# Designing a minibinder for a molybdopterin synthase subunit

A phenylalanine on a β-strand is the landmark of this site on the molybdopterin synthase sulfur carrier subunit of seed plants. Around it lie aliphatic side chains, several acidic residues and a loop bearing a tyrosine. The binder has 89 residues and faces this surface with its second and third helices.

Target sequence: MDKEVITKIESDDTSSVEIKVLLFARARELAGVPDLTLKMPSGSTTQKCMDELVLKFPSLEEVRCCVVLALNEEYTTDSAIVQHRDELAIIPPISGG

Starting binder: ESKAIEELKRIIEKIEAIIAKLEIILKSPKGGDGVSEELEELANELIKLLRQLRKLKKEVEDDEDRDFIETAIDKVIAAIQKIKEALNQ

Co-folded model of the target and the binder:
């Protein structure tokens, strides 16, 4: 099967992926946006995505240890591999009660 | 607007049903092999409802309805976090 018949889009190859990040609760407040697009190397884990988010928004360090991650509306861990056009939800706890 | 409130009522009923199941599981389930899978299924249901609430919040115009939806969002997030804690045991 010839992959060149399928597409000429270079950004869709194995070198990088783009995902949509959804920020909930305190994460939305800390980042100041409800969502964003994140470009990551192909093969990136959800943990690496979170590392990149903290680089972009250092204030997210406050909640990184405590977030639940969801990929495409499914609970996931920090070791899942993200794919092109995935949606990653960042769900921190509501403040300590 | 009354359609959004009816949808909100349905979402609340689902949230309450899921939380009731969660409480039963957390009270009893030490040693069950299927417990982690059941907890993840409940988390997936809650995460879907969380996304629906976020969408609904954008559609309502009344501040009291938005505040009520925020309360529901907080309740769902608390339940998801309880599941995370249980899965990490």
């Amino acid at each position: 099967m010839d992959k060149e018949v399928i597409t000429k889009i270079e950004s869709d190859d194995t070198s990088s992926v783009e995902i949509k990040v959804l920020l909930f609760a305190r994460a939305r407040e800390l980042a100041g946006v409800p969502d964003l697009t994140l470009k990551m190397p192909s093969g990136s884990t959800t943990q690496k995505c979170m590392d990149e988010l903290v680089l972009k928004f250092p204030s997210l360090e406050e909640v990184r240890c405590c977030v639940v991650l969801a990929l495409n509306e499914e609970y996931t861990t920090d070791s899942a591999i993200v794919q092109h056009r995935d949606e990653l939800a960042i769900i921190p706890p509501i403040s300590g009660g | 607007e009354s359609k959004a409130i009816e949808e909100l009522k349905r979402i609340i009923e689902k949230i309450e049903a899921i939380i009731a199941k969660l409480e039963i599981i957390l009270k009893s389930p030490k040693g069950g092999d299927g417990v982690s899978e059941e907890l993840e299924e409940l988390a997936n249901e809650l995460i879907k409802l969380l996304r629906q609430l976020r969408k609904l919040k954008k559609e309502v115009e009344d501040d009291e309805d938005r505040d009520f939806i925020e309360t529901a969002i907080d309740k769902v997030i608390a339940a998801i976090q309880k599941i995370k804690e249980a899965l990490n045991q």

Every structure and outcome here is computed, and none comes from a binding measurement. Each variant is compared with the parent, meaning the best design up to that point. Mutations are always in the binder.

## 1. K84Y

What happens when tyrosine replaces the binder's K84, on helix 3?

Prediction: K84Y is predicted to impair binding severely. The lysine lies against target V68 and hydrogen-bonds to the backbone of target C66 and V67. The variant cannot be placed reliably, so its contacts are unknown. A rigid ring probably cannot imitate a flexible chain that brings an amino group to backbone carbonyls.

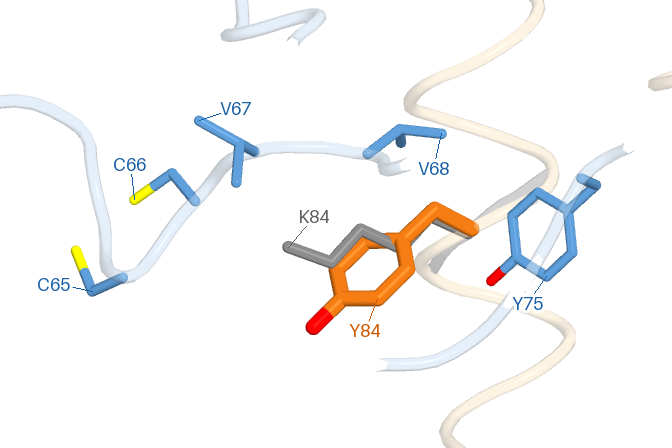
K84Y overlaid on the parent's pose, with the old side chain gray, the new one orange and target C65, C66, V67, V68 and Y75 blue. These views use one predicted model apiece and draw its polar contacts as dashes; the text goes by what most predictions agree on, which may be fewer bonds.

## 2. I80S

How does the binder respond to serine in place of I80, also on helix 3?

Prediction: A large reduction in affinity is expected. I80 makes a nonpolar contact with target V68, and with serine the model finds no dependable binding arrangement. A small polar side chain presumably leaves the valine poorly covered.

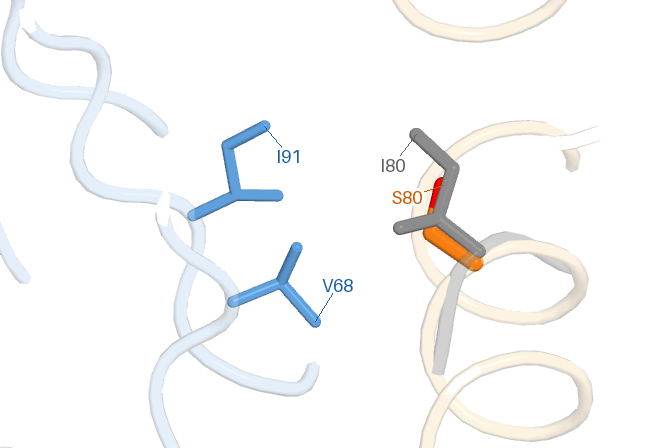
I80S overlaid on the parent's pose, beside target V68 and I91.

## 3. I47V

What is the effect of shortening I47, on helix 2, to valine?

Prediction: This mutation is predicted to impair binding greatly. Isoleucine touches target A70, E73 and Y75, whereas valine keeps A70 and E73 but misses Y75. The binder's K84 also loses its hydrogen bond to target V67. The extra carbon of isoleucine seems necessary to reach the tyrosine.

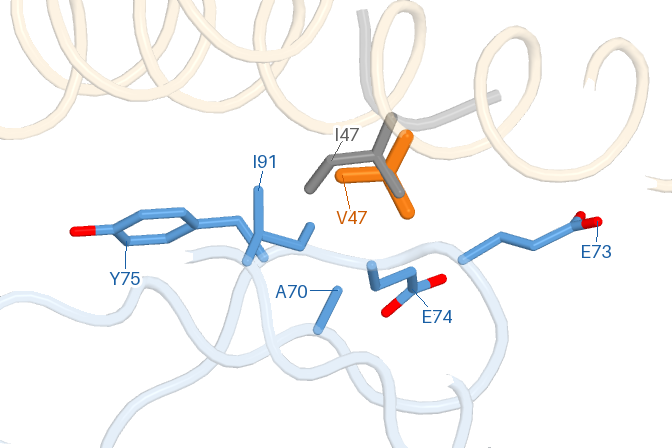
I47V with target A70, E73, E74, Y75 and I91.

## 4. L50F

How does phenylalanine fare in place of L50, on helix 2?

Prediction: Affinity is expected to fall sharply. Leucine sits against target F24, the landmark phenylalanine, and I91. The variant's placement is too uncertain to yield contacts. An aromatic ring suits such neighbors chemically, so its bulk or shape is the likelier problem.

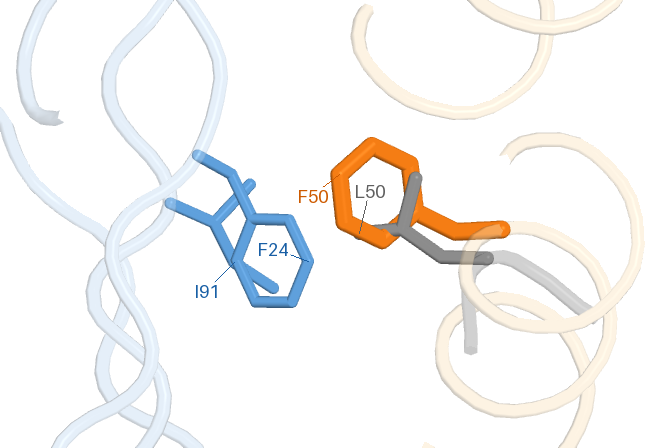
L50F with target F24 and I91.

## 5. K84E

What follows from reversing the charge at binder position 84?

Prediction: K84E is expected to reduce affinity drastically. No trustworthy complex emerges. Unlike lysine, a charged glutamate cannot donate hydrogen bonds to the carbonyls of target C66 and V67. Together with K84Y, this suggests a need for a long, flexible, positively charged donor.

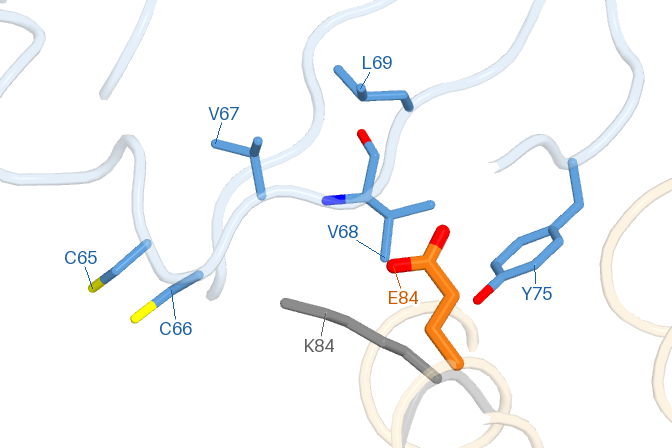
K84E overlaid on the parent's pose, near target C65, C66, V67, V68, L69 and Y75.

## 6. K58Q

What does glutamine do in place of K58, on helix 2?

Prediction: K58Q is predicted to improve binding, and the variant becomes the parent. Neither side chain touches the target consistently in this comparison. Elsewhere, binder E40 gains contact with target Y75, while K84 loses its bond to target V67, which therefore appears dispensable. These shifts do not clearly explain the gain.

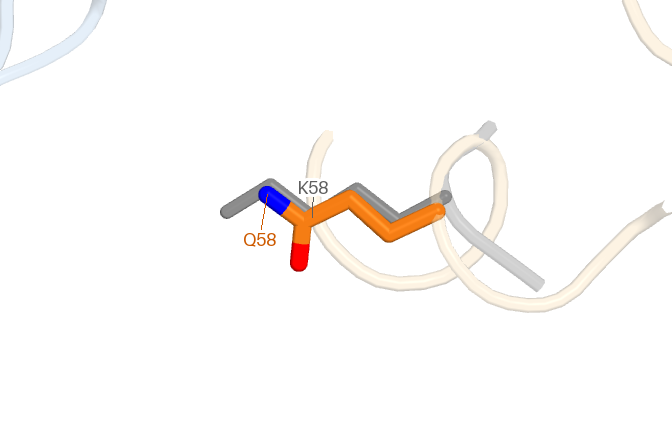
K58Q, with no target residue near enough to draw.

## 7. K57H

What happens when the neighboring K57 becomes histidine?

Prediction: Enhanced affinity is expected, so K57H joins K58Q in the parent. Neither lysine nor histidine has a lasting target contact here, leaving the cause open. In the starting design K57 lies near target R28, so removing positive charge may ease repulsion, although that proximity is no longer steady after K58Q.

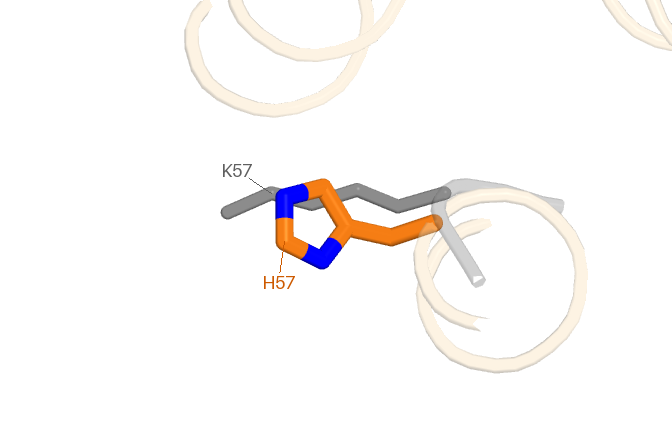
K57H, with no target residue within drawing range.

## 8. Q81N

What comes of shortening Q81, on helix 3, to asparagine?

Prediction: Binding is predicted to be strongly impaired. Glutamine hydrogen-bonds to the backbone of target C66 and I91 and rests against P92 and P93. Asparagine still touches P93, but trades those bonds for one to the P92 backbone. Binder K84 regains its bond to target V67 without rescuing the variant. The shorter amide apparently cannot bridge the separate stretches of target chain.

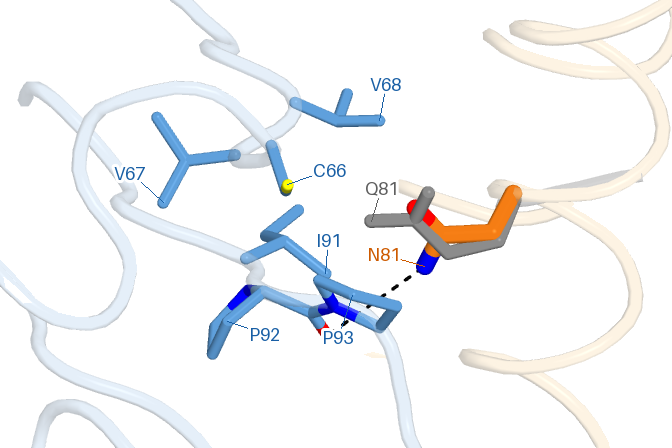
Q81N with target C66, V67, V68, I91, P92 and P93.

## 9. I80G

How does the binder behave with glycine at position 80?

Prediction: I80G is expected to reduce affinity greatly. As with serine, the binding arrangement becomes uncertain. Glycine has no side chain to offer target V68, and it may also destabilize helix 3.

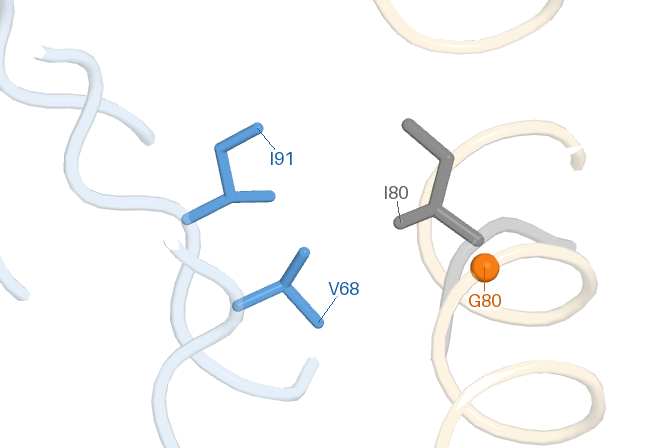
I80G with target V68 and I91.

## 10. I80V

What does valine do at the same position?

Prediction: Binding is predicted to stay about the same, and the parent keeps I80. Valine preserves the contact with target V68. Set beside serine and glycine, it suggests that a branched nonpolar side chain matters here more than its exact length.

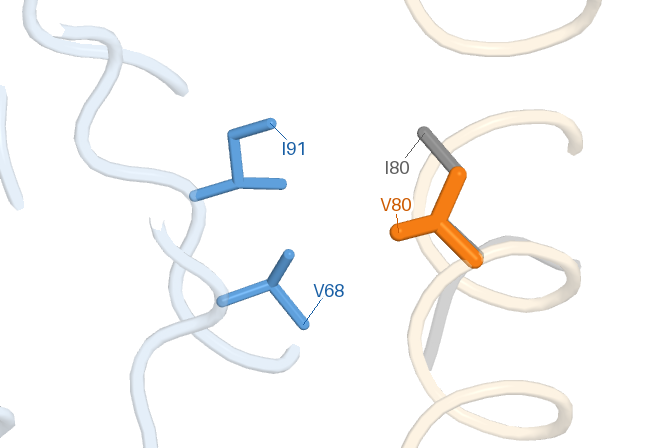
I80V with target V68 and I91.

## 11. D33P/E45Q/E64A

What is the combined effect of D33P and E45Q on helix 2 and E64A on helix 3?

Prediction: No appreciable change in affinity is expected, and the mutations are not kept. Together they remove three negative charges, but none of these positions engages the target steadily, before or after.

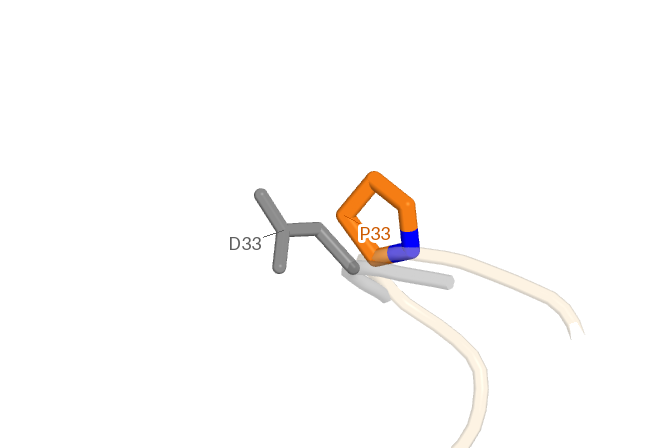
D33P, with no target residue close enough to show.

## 12. I47D

How does aspartate fare at binder position 47?

Prediction: A severe impairment of binding is predicted. The model cannot settle on a credible complex. Aspartate lacks the nonpolar surface that isoleucine presents to target A70 and Y75, and it would probably put negative charge beside target E73.

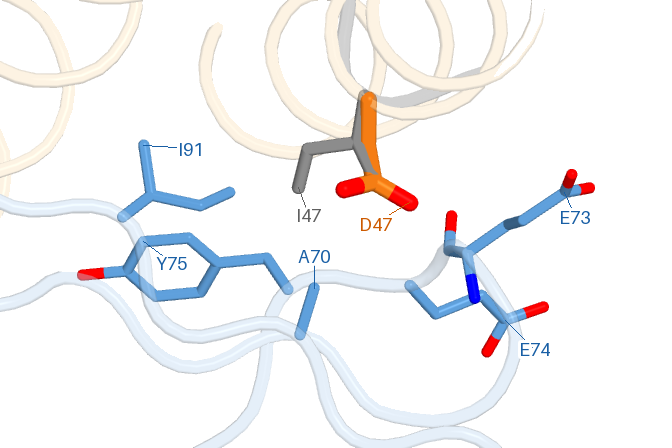
I47D overlaid on the parent's pose, near target A70, E73, E74, Y75 and I91.

## 13. K27A/R54F/Q81N

What results from combining K27A on helix 1, R54F on helix 2 and Q81N on helix 3?

Prediction: The combination is expected to reduce affinity markedly. Position 27 has no regular target contact. R54 touches target L22 and F24, hydrogen-bonds to the P34 backbone and forms a salt bridge with D35, while F54 retains only F24. N81 merely grazes target C66, V68 and P93.

Elsewhere, binder K48, L50 and K84 lose contact with target E73, F24 and V68, respectively. Binder R51 gains a salt bridge to target E73, and binder I73 meets target I94. Q81N is very unfavorable alone and could account for the loss, so this variant cannot settle the value of R54F.

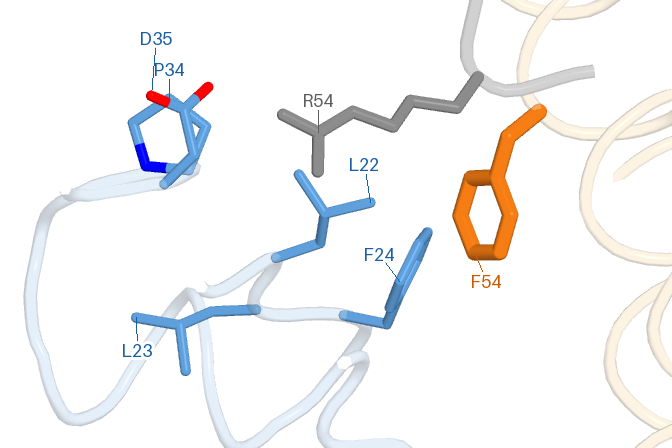
R54F from variant 13, with target L22, L23, F24, P34 and D35.

## 14. R54F/A78I/N88A

What happens when R54F is combined with A78I and N88A, both on helix 3?

Prediction: This set is predicted to improve binding, and all three mutations enter the parent. F54 gives up the arginine's hydrogen bond and salt bridge but lies against target L22, F24, P34 and D35. I78 rests on target I94, which alanine only brushes. Position 88 makes no consistent contact either way.

The gain comes despite binder R51 and R66 approaching the like charges of target K20 and R28, respectively. Broader nonpolar contact is a plausible explanation, but no single mutation can be credited.

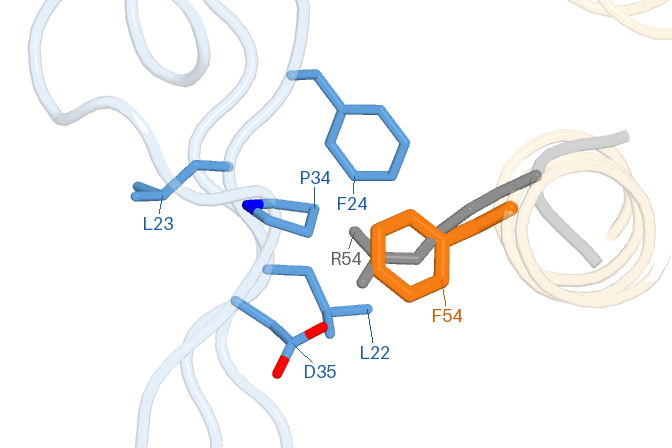
R54F from variant 14, with target L22, L23, F24, P34 and D35.

## 15. L50I

What follows from exchanging L50 for its isomer, isoleucine?

Prediction: Affinity is expected to drop steeply. Isoleucine keeps the contact with target F24 but loses I91. Binder I77 gains contact with target P93 and binder R51 moves away from target K20, yet neither compensates. Considering L50F as well, leucine's particular shape seems to be what spans F24 and I91.

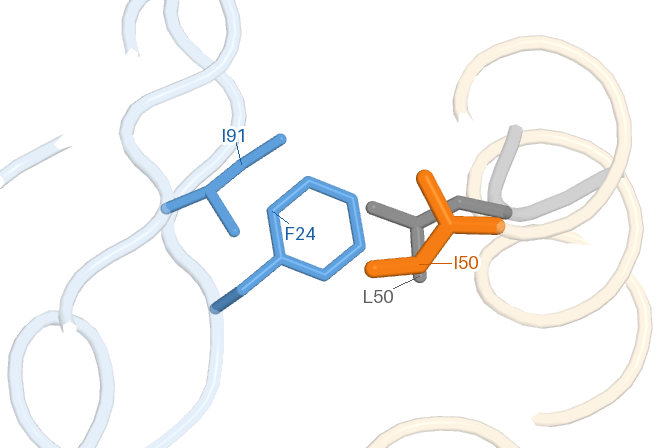
L50I with target F24 and I91.

## 16. I5M/E16R/F68K

What do I5M and E16R on helix 1 do together with F68K on helix 3?

Prediction: They are predicted to leave binding essentially unchanged, so the parent stands. Although the set adds positive charge, neither the old nor the new side chains make sustained contact with the target.

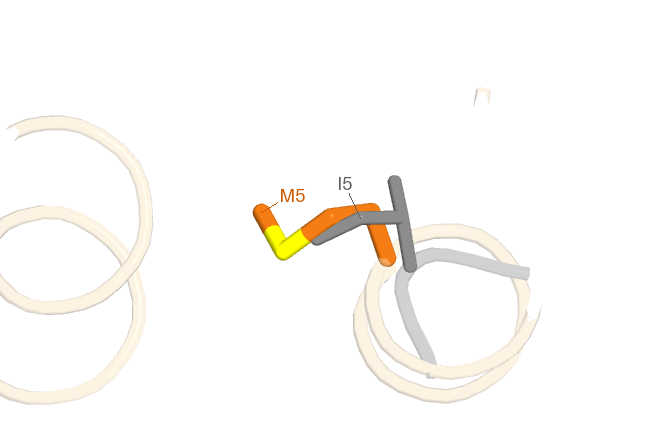
I5M, with no target residue near enough to appear.

## 17. E61R

What is the effect of reversing the charge of E61, in the loop between helices 2 and 3?

Prediction: Affinity is expected to remain much the same, and E61R is not adopted. Neither glutamate nor arginine has a steady partner on the target, which fits this indifference to charge.

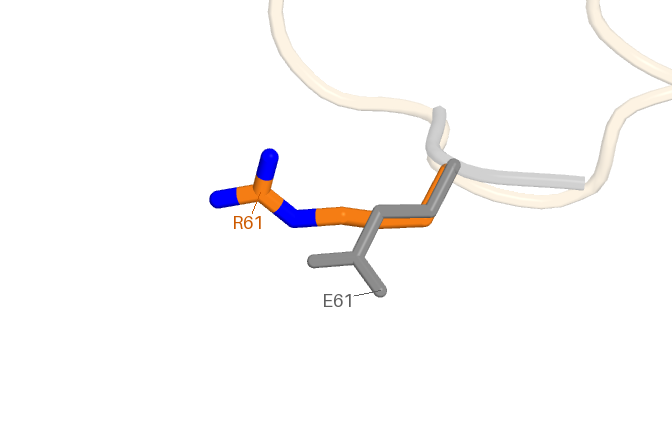
E61R, with no target residue close enough to draw.

## The resulting design

The best design is variant 14, which carries R54F/K57H/K58Q/A78I/N88A. It is predicted to bind far better than the starting binder, and its interface is modelled with confidence. In this complex, binder Q58 also hydrogen-bonds to target D35.

Final binder: ESKAIEELKRIIEKIEAIIAKLEIILKSPKGGDGVSEELEELANELIKLLRQLFKLHQEVEDDEDRDFIETAIDKVIIAIQKIKEALAQ

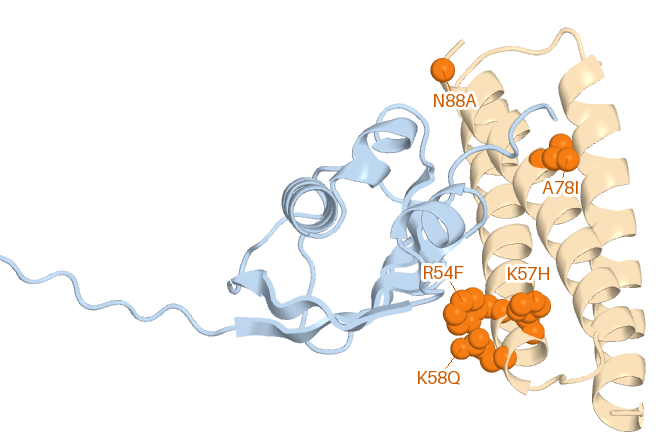
The final complex, with the target pale blue, the binder pale orange and the side chains that differ from the start as orange spheres.

## What the target wants

The predictions favor closely fitted nonpolar side chains at the center of the interface. Binder position 47 needs isoleucine's reach to target A70 and Y75, and position 50 needs leucine's fit against target F24 and I91. Position 80 accepts isoleucine or valine against target V68. F54 beside target F24 and I78 against target I94 are favored as part of a set with A88.

The target's backbone calls for long hydrogen-bond donors: glutamine at binder position 81 for C66 and I91, and lysine at 84 for C66. At binder positions 57 and 58, histidine and glutamine are preferred to lysine, for uncertain reasons. Binder N44, R51 and I77 also contact target Y75, E87 and I94, respectively, but their importance is untested.

The predictions argue against shortening position 47 or 81, putting aspartate at 47, using phenylalanine or isoleucine at 50, cutting 80 back to serine or glycine, and placing tyrosine or glutamate at 84. Even a conservative swap can be costly where a side chain spans separate parts of the target.